The target is a NUDIX domain-containing protein from Bacillales: MARTDYYHESNSPRANLIVPAASAIVVNNKGKLLLHKRKDNQLWSLPGGVMEIGETIEDAIMREVKEETGFITEVKKLVGVYTDPQHLIEYSDGEVRQQFSICFECHIICGEKFVSHESTCVEFFSKEQLSKMNLHPAQSVRINDFFRNQERAFIR

The starting binder is a 125-residue nanobody (VHH): EVQLVESGGGVVQPGGSLRLSCAASGFSISTSSMYWYRQAAGIERELIASIYRSGLLMYVDSVKGRFTISRDNSENTMYLQMNSLRAEDTGLYYCAKVNWDSSYRSRDNDPDFYWGQGTLVTVSS

This is the structural model for those sequences.
């Protein structure tokens, strides 16, 4: 299913759905940030996904990180809440989500890098490497918020 | 001051059962994820089971179906019920919790844990 993200763009489609989701900032022992390359849009993204019935949002992100990257993690703290009505996600079947994502900083407990069926690649990137990448603005805002290292979580 | 104290280890025959306890103080176990690790001689500590603060449970394949992790929030104690024990289950068993209280701002992303002293489980014929 193809996916197109719209972020503060003219002629964005109208949302018909809000789906609770989470994303994770995971940093390794060298200070590098974990990303995965999504099959559905071929873009590097933070690990994450939708909350399923029966989970807390914290459970959801720990599950998504393990499924997408192979790492077992624990949530350290909240980075921010990202509910911008001008961030829209369109799927080829006509579903249009207004993004609702809670971004967590997560600590690696154990595990090994693993490329899931939803990804083509999983890799760690330094801050310098990230600055040279063509990241989608919606990913960049969360990553930049993390690097600001502010005590209070971001409300976006 | 966070403290974790394991108890309940001992000598047991293959196929037998033991129940380990991890008494916690200095924090509430209801608000923290907690872990059981074991260490066989000459091997690094390995994660075997987790209970997340939500109550969600995780087990490694080698113990799944034989071990059950639980907690009693009123006693601030985590448990590991070990059934169908095998010789390869022999080792020191530790409970652990991530240390969030320090200002952990290092680039080293290895978790800093509080550990108990360990309780020895010996499975021998």
């Amino acid at each position: 299913m193809a996916r197109t993200d719209y972020y503060h763009e003219s002629n964005s489609p109208r949302a018909n759905l809000i789906v609770p989701a989470a994303s994770a900032i995971v940093v390794n022992n060298k200070g590098k940030l974990l990303l995965h390359k999504r099959k559905d849009n071929q873009l590097w993204s933070l690990p994450g996904g939708v909350m399923e019935i029966g989970e807390t949002i914290e459970d959801a992100i720990m599950r998504e990180v393990k499924e997408e990257t192979g790492f077992i993690t624990e949530v350290k703290k909240l980075v921010g809440v990202y509910t911008d009505p001008q961030h829209l996600i369109e799927y080829s079947d006509g579903e249009v989500r207004q993004q609702f994502s809670i971004c967590f900083e997560c600590h690696i407990i154990c595990g090994e890098k693993f490329v899931s069926h939803e990804s083509t690649c999983v890799e760690f990137f330094s801050k310098e490497q990230l600055s040279k990448m063509n990241l989608h603005p919606a990913q960049s805002v969360r990553i930049n918020d993390f690097f600001r290292n502010q005590e209070r979580a971001f409300i976006r | 001051e966070v403290q974790l104290v394991e108890s309940g280890g001992g000598v047991v025959q293959p196929g037998g059962s033991l129940r380990l306890s991890c008494a916690a103080s200095g924090f509430s176990i209801s608000t923290s994820s907690m872990y059981w690790y074991r260490q066989a001689a000459g091997i690094e500590r390995e994660l075997i089971a987790s209970i997340y603060r939500s109550g969600l449970l995780m087990y490694v394949d080698s113990v799944k179906g034989r071990f059950t992790i639980s907690r009693d929030n009123s006693e601030n104690t985590m448990y590991l019920q070990m059934n169908s024990l095998r010789a390869e289950d022999t080792g020191l068993y530790y409970c652990a919790k991530v240390n969030w209280d320090s200002s952990y701002r290092s680039r080293d992303n290895d978790p800093d844990f509080y550990w108990g002293q360990g309780t020895l489980v010996t499975v021998s014929s």

The site spans two kinds of target surface. A helix presents the acidic E58 and D59 beside the hydrophobic M62, while strands carry E74, K76 and the stretch from H107 to C110. In the starting model, the nanobody's CDR2 loop meets the helix, Y35 of CDR1 and W100 of CDR3 both hydrogen-bond to target E74, and more of CDR3 lies along the strands.

Residues are numbered sequentially along each chain, not by an antibody scheme. All structures and outcomes here are computed, with each substitution's effect inferred from a predicted interface and never measured. Each candidate is built on and compared with the baseline, the best design so far.

The first candidate, M58→E in CDR2, leaves predicted affinity about the same. The methionine only grazes target I72, whereas the glutamate forms a salt bridge with target K66. A new ion pair may do no more than repay the cost of pulling water off its charges. The baseline stays.

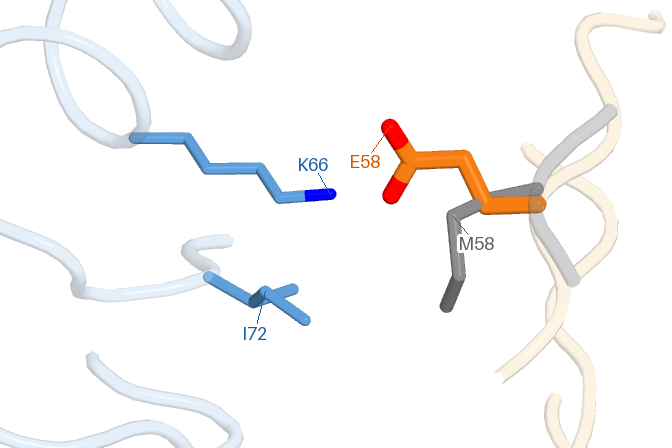
Binder M58→E near target K66 and I72, with the old side chain gray, the new one orange and target residues blue. Each close-up shows one of several predicted models, with close polar atoms joined by dashes; the discussion ignores those that don't recur across predictions.

With R107→S/N109→Y in CDR3, the nanobody is predicted to bind more tightly. The arginine brushes target residues N28 to G31, and the serine brushes only N29. The tyrosine keeps the asparagine's packing against target V27 but gives up its hydrogen bonds to the V27 backbone and H107. These thinner contacts do not explain the gain, and neither substitution can be credited alone. Both enter the baseline.

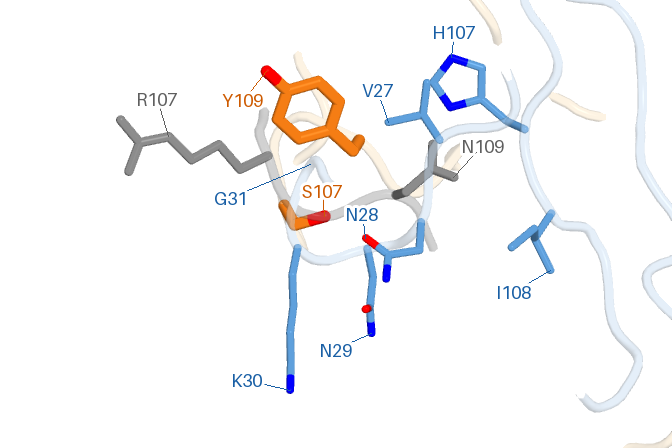
R107→S/N109→Y beside target V27 to G31, H107 and I108.

P111→V, also in CDR3, increases predicted affinity. The proline makes only glancing contact with target I108 and I109, while the valine packs against target H107. Its binder neighbor D110 gains packing against target I108 and a hydrogen bond to the target's N29 backbone. Proline restricts backbone geometry, so replacing it may let the loop settle more closely. V111 is carried forward.

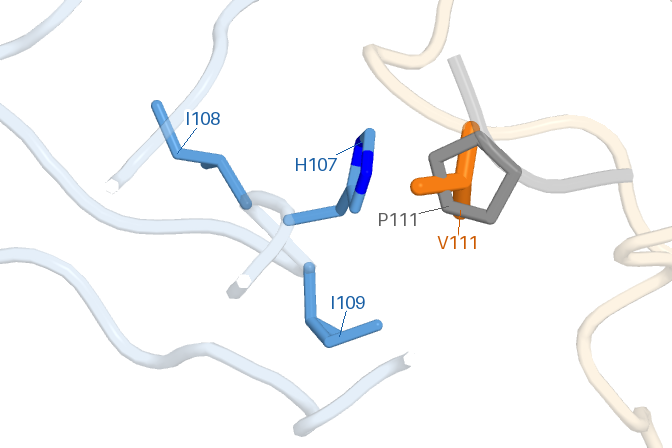
P111→V with target H107, I108 and I109.

Y35→R/W100→L is predicted to impair binding severely. The arginine forms a salt bridge with target E74 in place of the tyrosine's hydrogen bond, but loses the packing against target I109. The leucine still touches target E74 and K76, yet lacks the tryptophan's hydrogen bond and its contact with target H107. The pose also shifts. This surface seems to suit rings that both pack and donate a hydrogen bond, and the baseline keeps them.

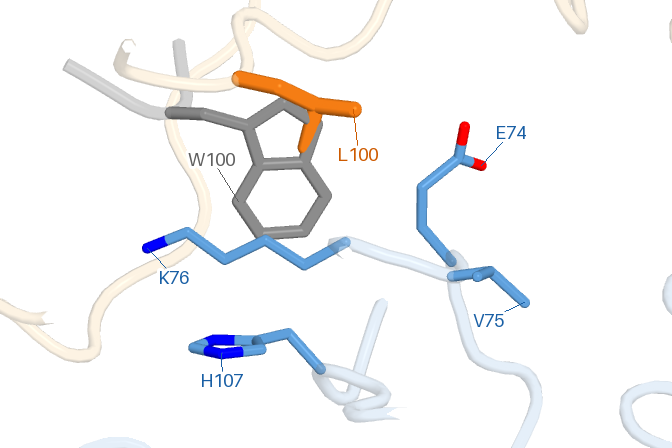
W100→L against target E74, V75, K76 and H107.

For Y35→F/R53→F/L56→I, predicted affinity is far lower, and the candidate is dropped. The nanobody cannot be placed reliably, so its new contacts are unknown. Chemically, F35 lacks the hydroxyl that bonds to target E74, and F53 cannot reproduce the arginine's salt bridge with target E58. The isoleucine reshapes a side chain that rests on target D59. Losing two partners for acidic residues is a plausible cause.

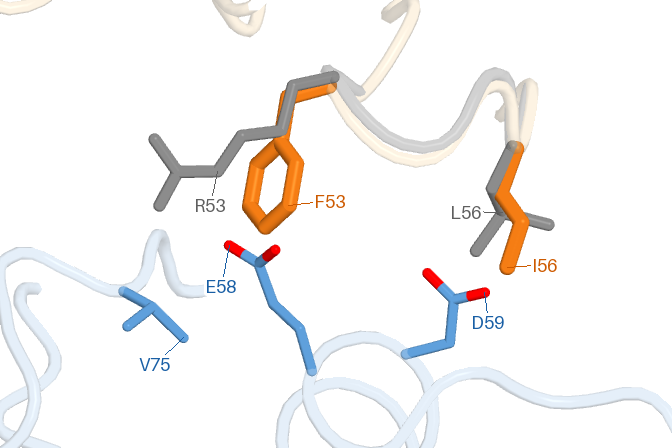
R53→F and L56→I, laid onto the baseline's pose, near target E58, D59 and V75.

The candidate R53→Y/Y104→L/D110→N is predicted to bind more weakly and is set aside. Y53 scarcely reaches target E58, so the salt bridge is gone, and N110 loses the aspartate's hydrogen bond to the target's N29 backbone. Binder position 104 has no stable contact before or after. New contacts elsewhere, including a hydrogen bond from binder Y37 to the target's I109 backbone, apparently do not compensate.

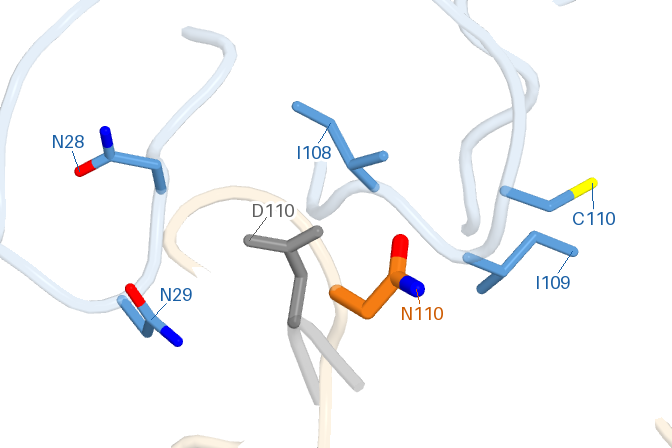
D110→N among target N28, N29 and I108 to C110.

Predicted affinity decreases with Y52→N/S54→R/Y104→N. N52 keeps the packing against target M62 and adds a hydrogen bond to target D59. R54 exchanges the serine's hydrogen bond to D59 for a salt bridge and also touches target T56, while position 104 remains unengaged. The contacts alone do not account for the decline, and the baseline is retained.

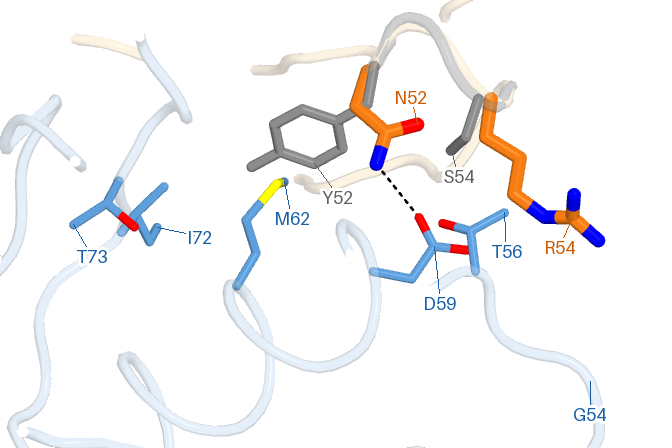
Y52→N and S54→R near target T56, D59 and M62.

R105→Y makes little difference to predicted affinity. The CDR3 arginine has no consistent partner, and the tyrosine rests against N29 in a target loop. Laying a ring on this small polar residue may bury too little surface to matter. The substitution is not kept.

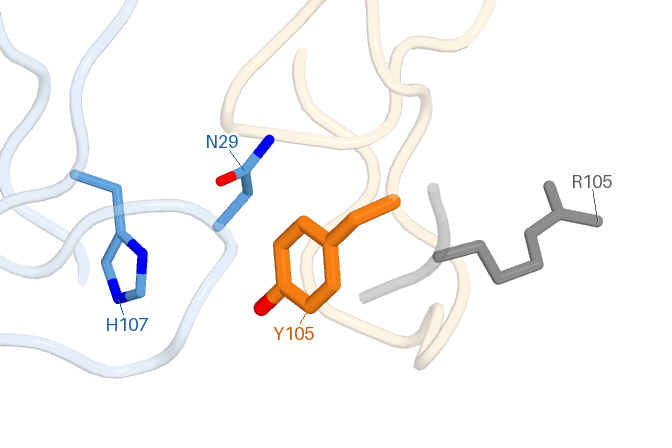
R105→Y with target N29 and H107.

A nanobody carrying R53→K/Y104→H is predicted to bind about as tightly as the baseline, which stays in place. Lysine preserves the salt bridge to target E58, and histidine, like the tyrosine before it, finds no steady contact. Taken with the two candidates that put a ring at binder position 53, this suggests that positive charge is what matters there.

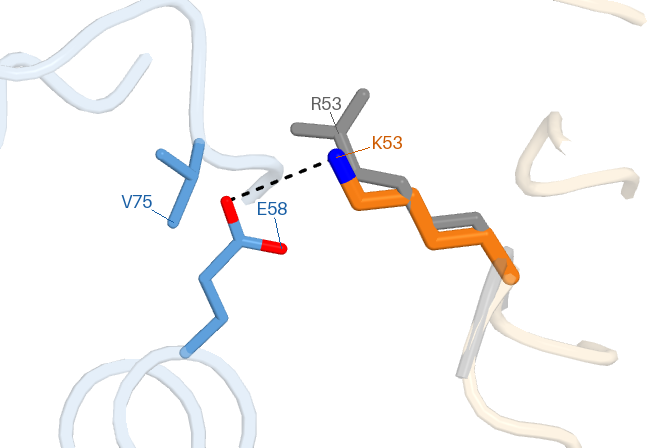
R53→K beside target E58 and V75.

S33→N/Y104→G/D110→N leaves predicted affinity essentially unchanged and is not adopted. In CDR1, N33 packs against target E74, which the serine only skims. G104 stays out of steady contact, and N110 again loses the hydrogen bond to target N29. That bond therefore looks dispensable, pointing to R53→Y as the likelier liability in the earlier candidate with D110→N, although N33 could be masking a loss here.

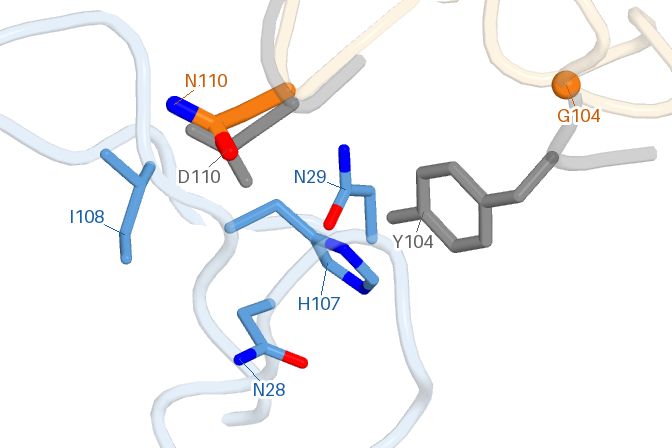
Y104→G and D110→N with target N28, N29, H107 and I108.

S33→Y/M58→E/Y104→I is predicted to improve binding. Where the serine hardly touches target E74, Y33 packs against both E74 and M62 and hydrogen-bonds to target E58, linking strand and helix. The binder's own E58 has no stable contact, losing the packing that methionine makes with target K66 in this baseline. I104 has none either, and binder D110 loses its hydrogen bond. Y33 is the likeliest source of the gain, especially as M58→E alone was neutral, but it is not tested separately. All three join the baseline.

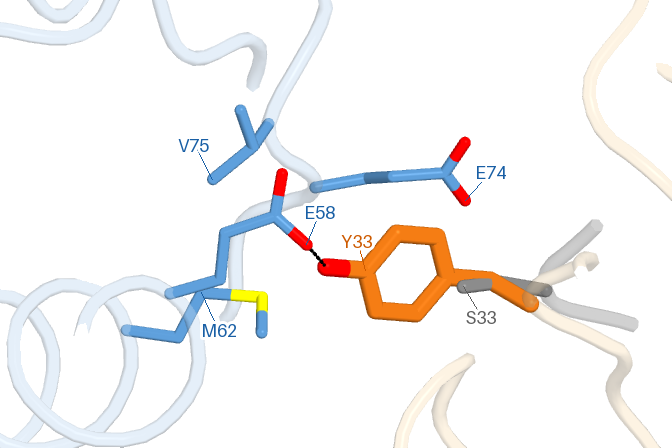
S33→Y among target E58, M62, E74 and V75.

With Y52→K/S54→N/V98→H, predicted affinity decreases sharply. In the baseline, Y52 lies against target M62, S54 bonds to target D59 and V98 packs against target E74. The candidate has no dependable pose, so the cause cannot be traced, though a lost ring or crowding by larger side chains could contribute. It is discarded.

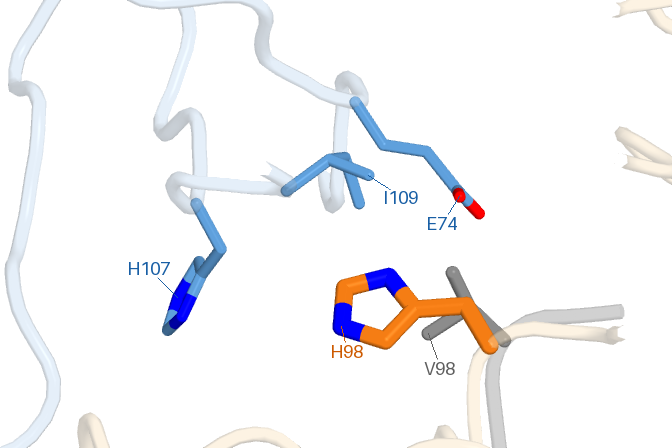
V98→H near target E74, H107 and I109.

Y33→A/S103→I/F113→L lowers predicted affinity and is not carried forward. Alanine still touches target E74 but no longer reaches E58 or M62 on the helix. L113 loses the phenylalanine's packing against target I109, and binder position 103 has no steady contact either way. Binder W100 also loses its hydrogen bond to E74. The missing rings seem to outweigh new bonds from binder D108 to target N29 and K30.

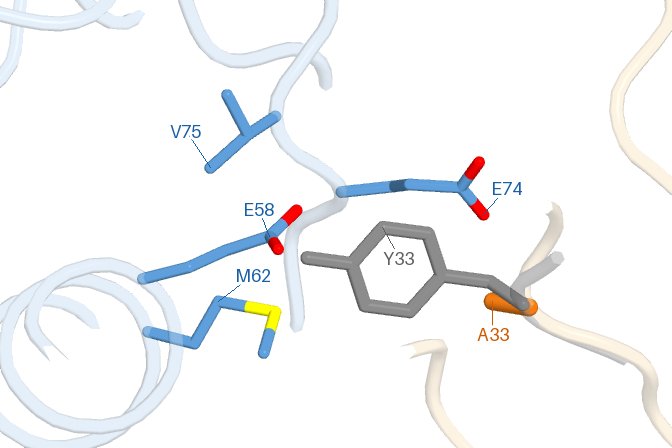
Y33→A with target E58, M62, E74 and V75.

The candidate Y33→N/V98→P/F113→L is predicted to bind far more weakly, so the baseline stands. N33 hydrogen-bonds to target E74 but gives up the helix contacts. Once more, binder position 113 lets go of target I109, and binder W100 loses its hydrogen bond. P98 packs against E74 as the valine does, so the steeper fall may reflect proline's constraint on the backbone near the base of CDR3.

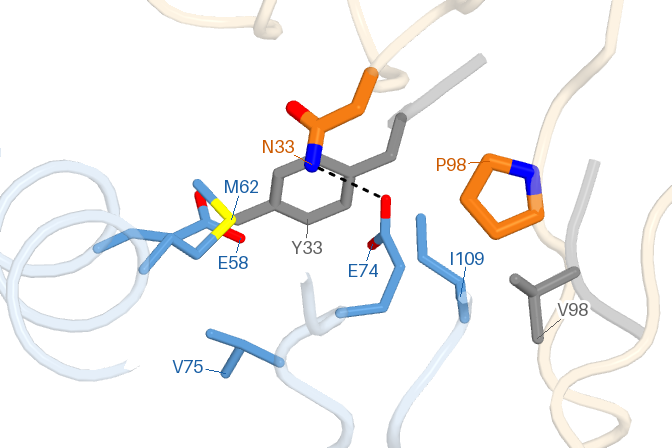
Y33→N and V98→P near target E58, M62, E74 and I109.

S54→R alone gives a much lower predicted affinity and is rejected. In place of the serine's hydrogen bond to target D59, the arginine makes a salt bridge with it, packs against target T56 and D59, and bonds to the target's G54 backbone. These richer contacts do not explain the result, but both candidates with R54 fare worse than their baselines. A long, flexible side chain may be costly to accommodate where a small one already reaches its partner.

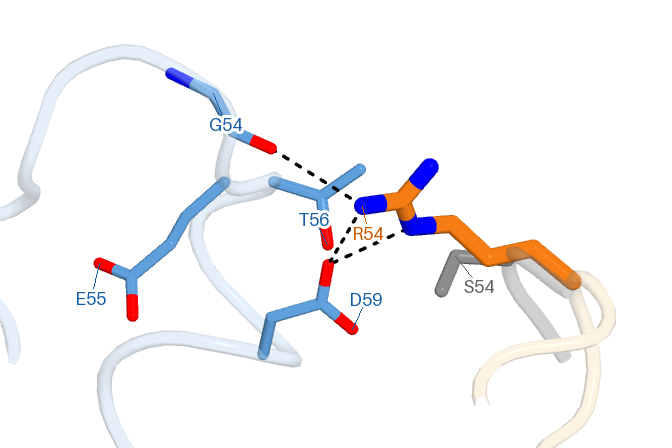
Binder S54→R beside target G54, E55, T56 and D59.

The best design carries S33→Y/M58→E/Y104→I/R107→S/N109→Y/P111→V. Its interface is modelled with confidence, and it is predicted to bind far more tightly than the starting nanobody.

Its sequence is: EVQLVESGGGVVQPGGSLRLSCAASGFSISTSYMYWYRQAAGIERELIASIYRSGLLEYVDSVKGRFTISRDNSENTMYLQMNSLRAEDTGLYYCAKVNWDSSIRSSDYDVDFYWGQGTLVTVSS

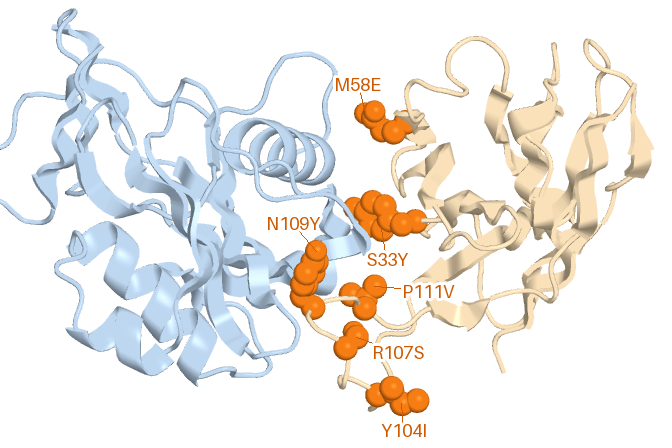
The final complex, with the target pale blue, the binder pale orange and side chains that differ from the start as orange spheres.

Against this target, the predictions favor aromatic hydrogen-bond donors around target E74: binder Y35 and W100 bond to it directly, while Y33 packs against it and reaches across to the helix. Along that helix they favor arginine or lysine at binder position 53 for target E58, a small serine at 54 for target D59, and retention of Y52 and L56 against target M62 and D59. On the strands they favor hydrophobic packing, with binder V98 on target E74, V111 on H107, F113 on I109 and the unvaried framework residue L47 on C110. Binder S107 and Y109 are favored as a pair, with the Y109 backbone bonding to target N29 in the final model, whereas binder positions 58, 104 and 105 appear tolerant.

The predictions argue against arginine at binder position 54 and, with less certainty because the substitutions came in groups, against proline or histidine at 98, losing the charge at 53, or shrinking the aromatic residues that contact the target. An extra salt bridge is not in itself a sign of higher predicted affinity.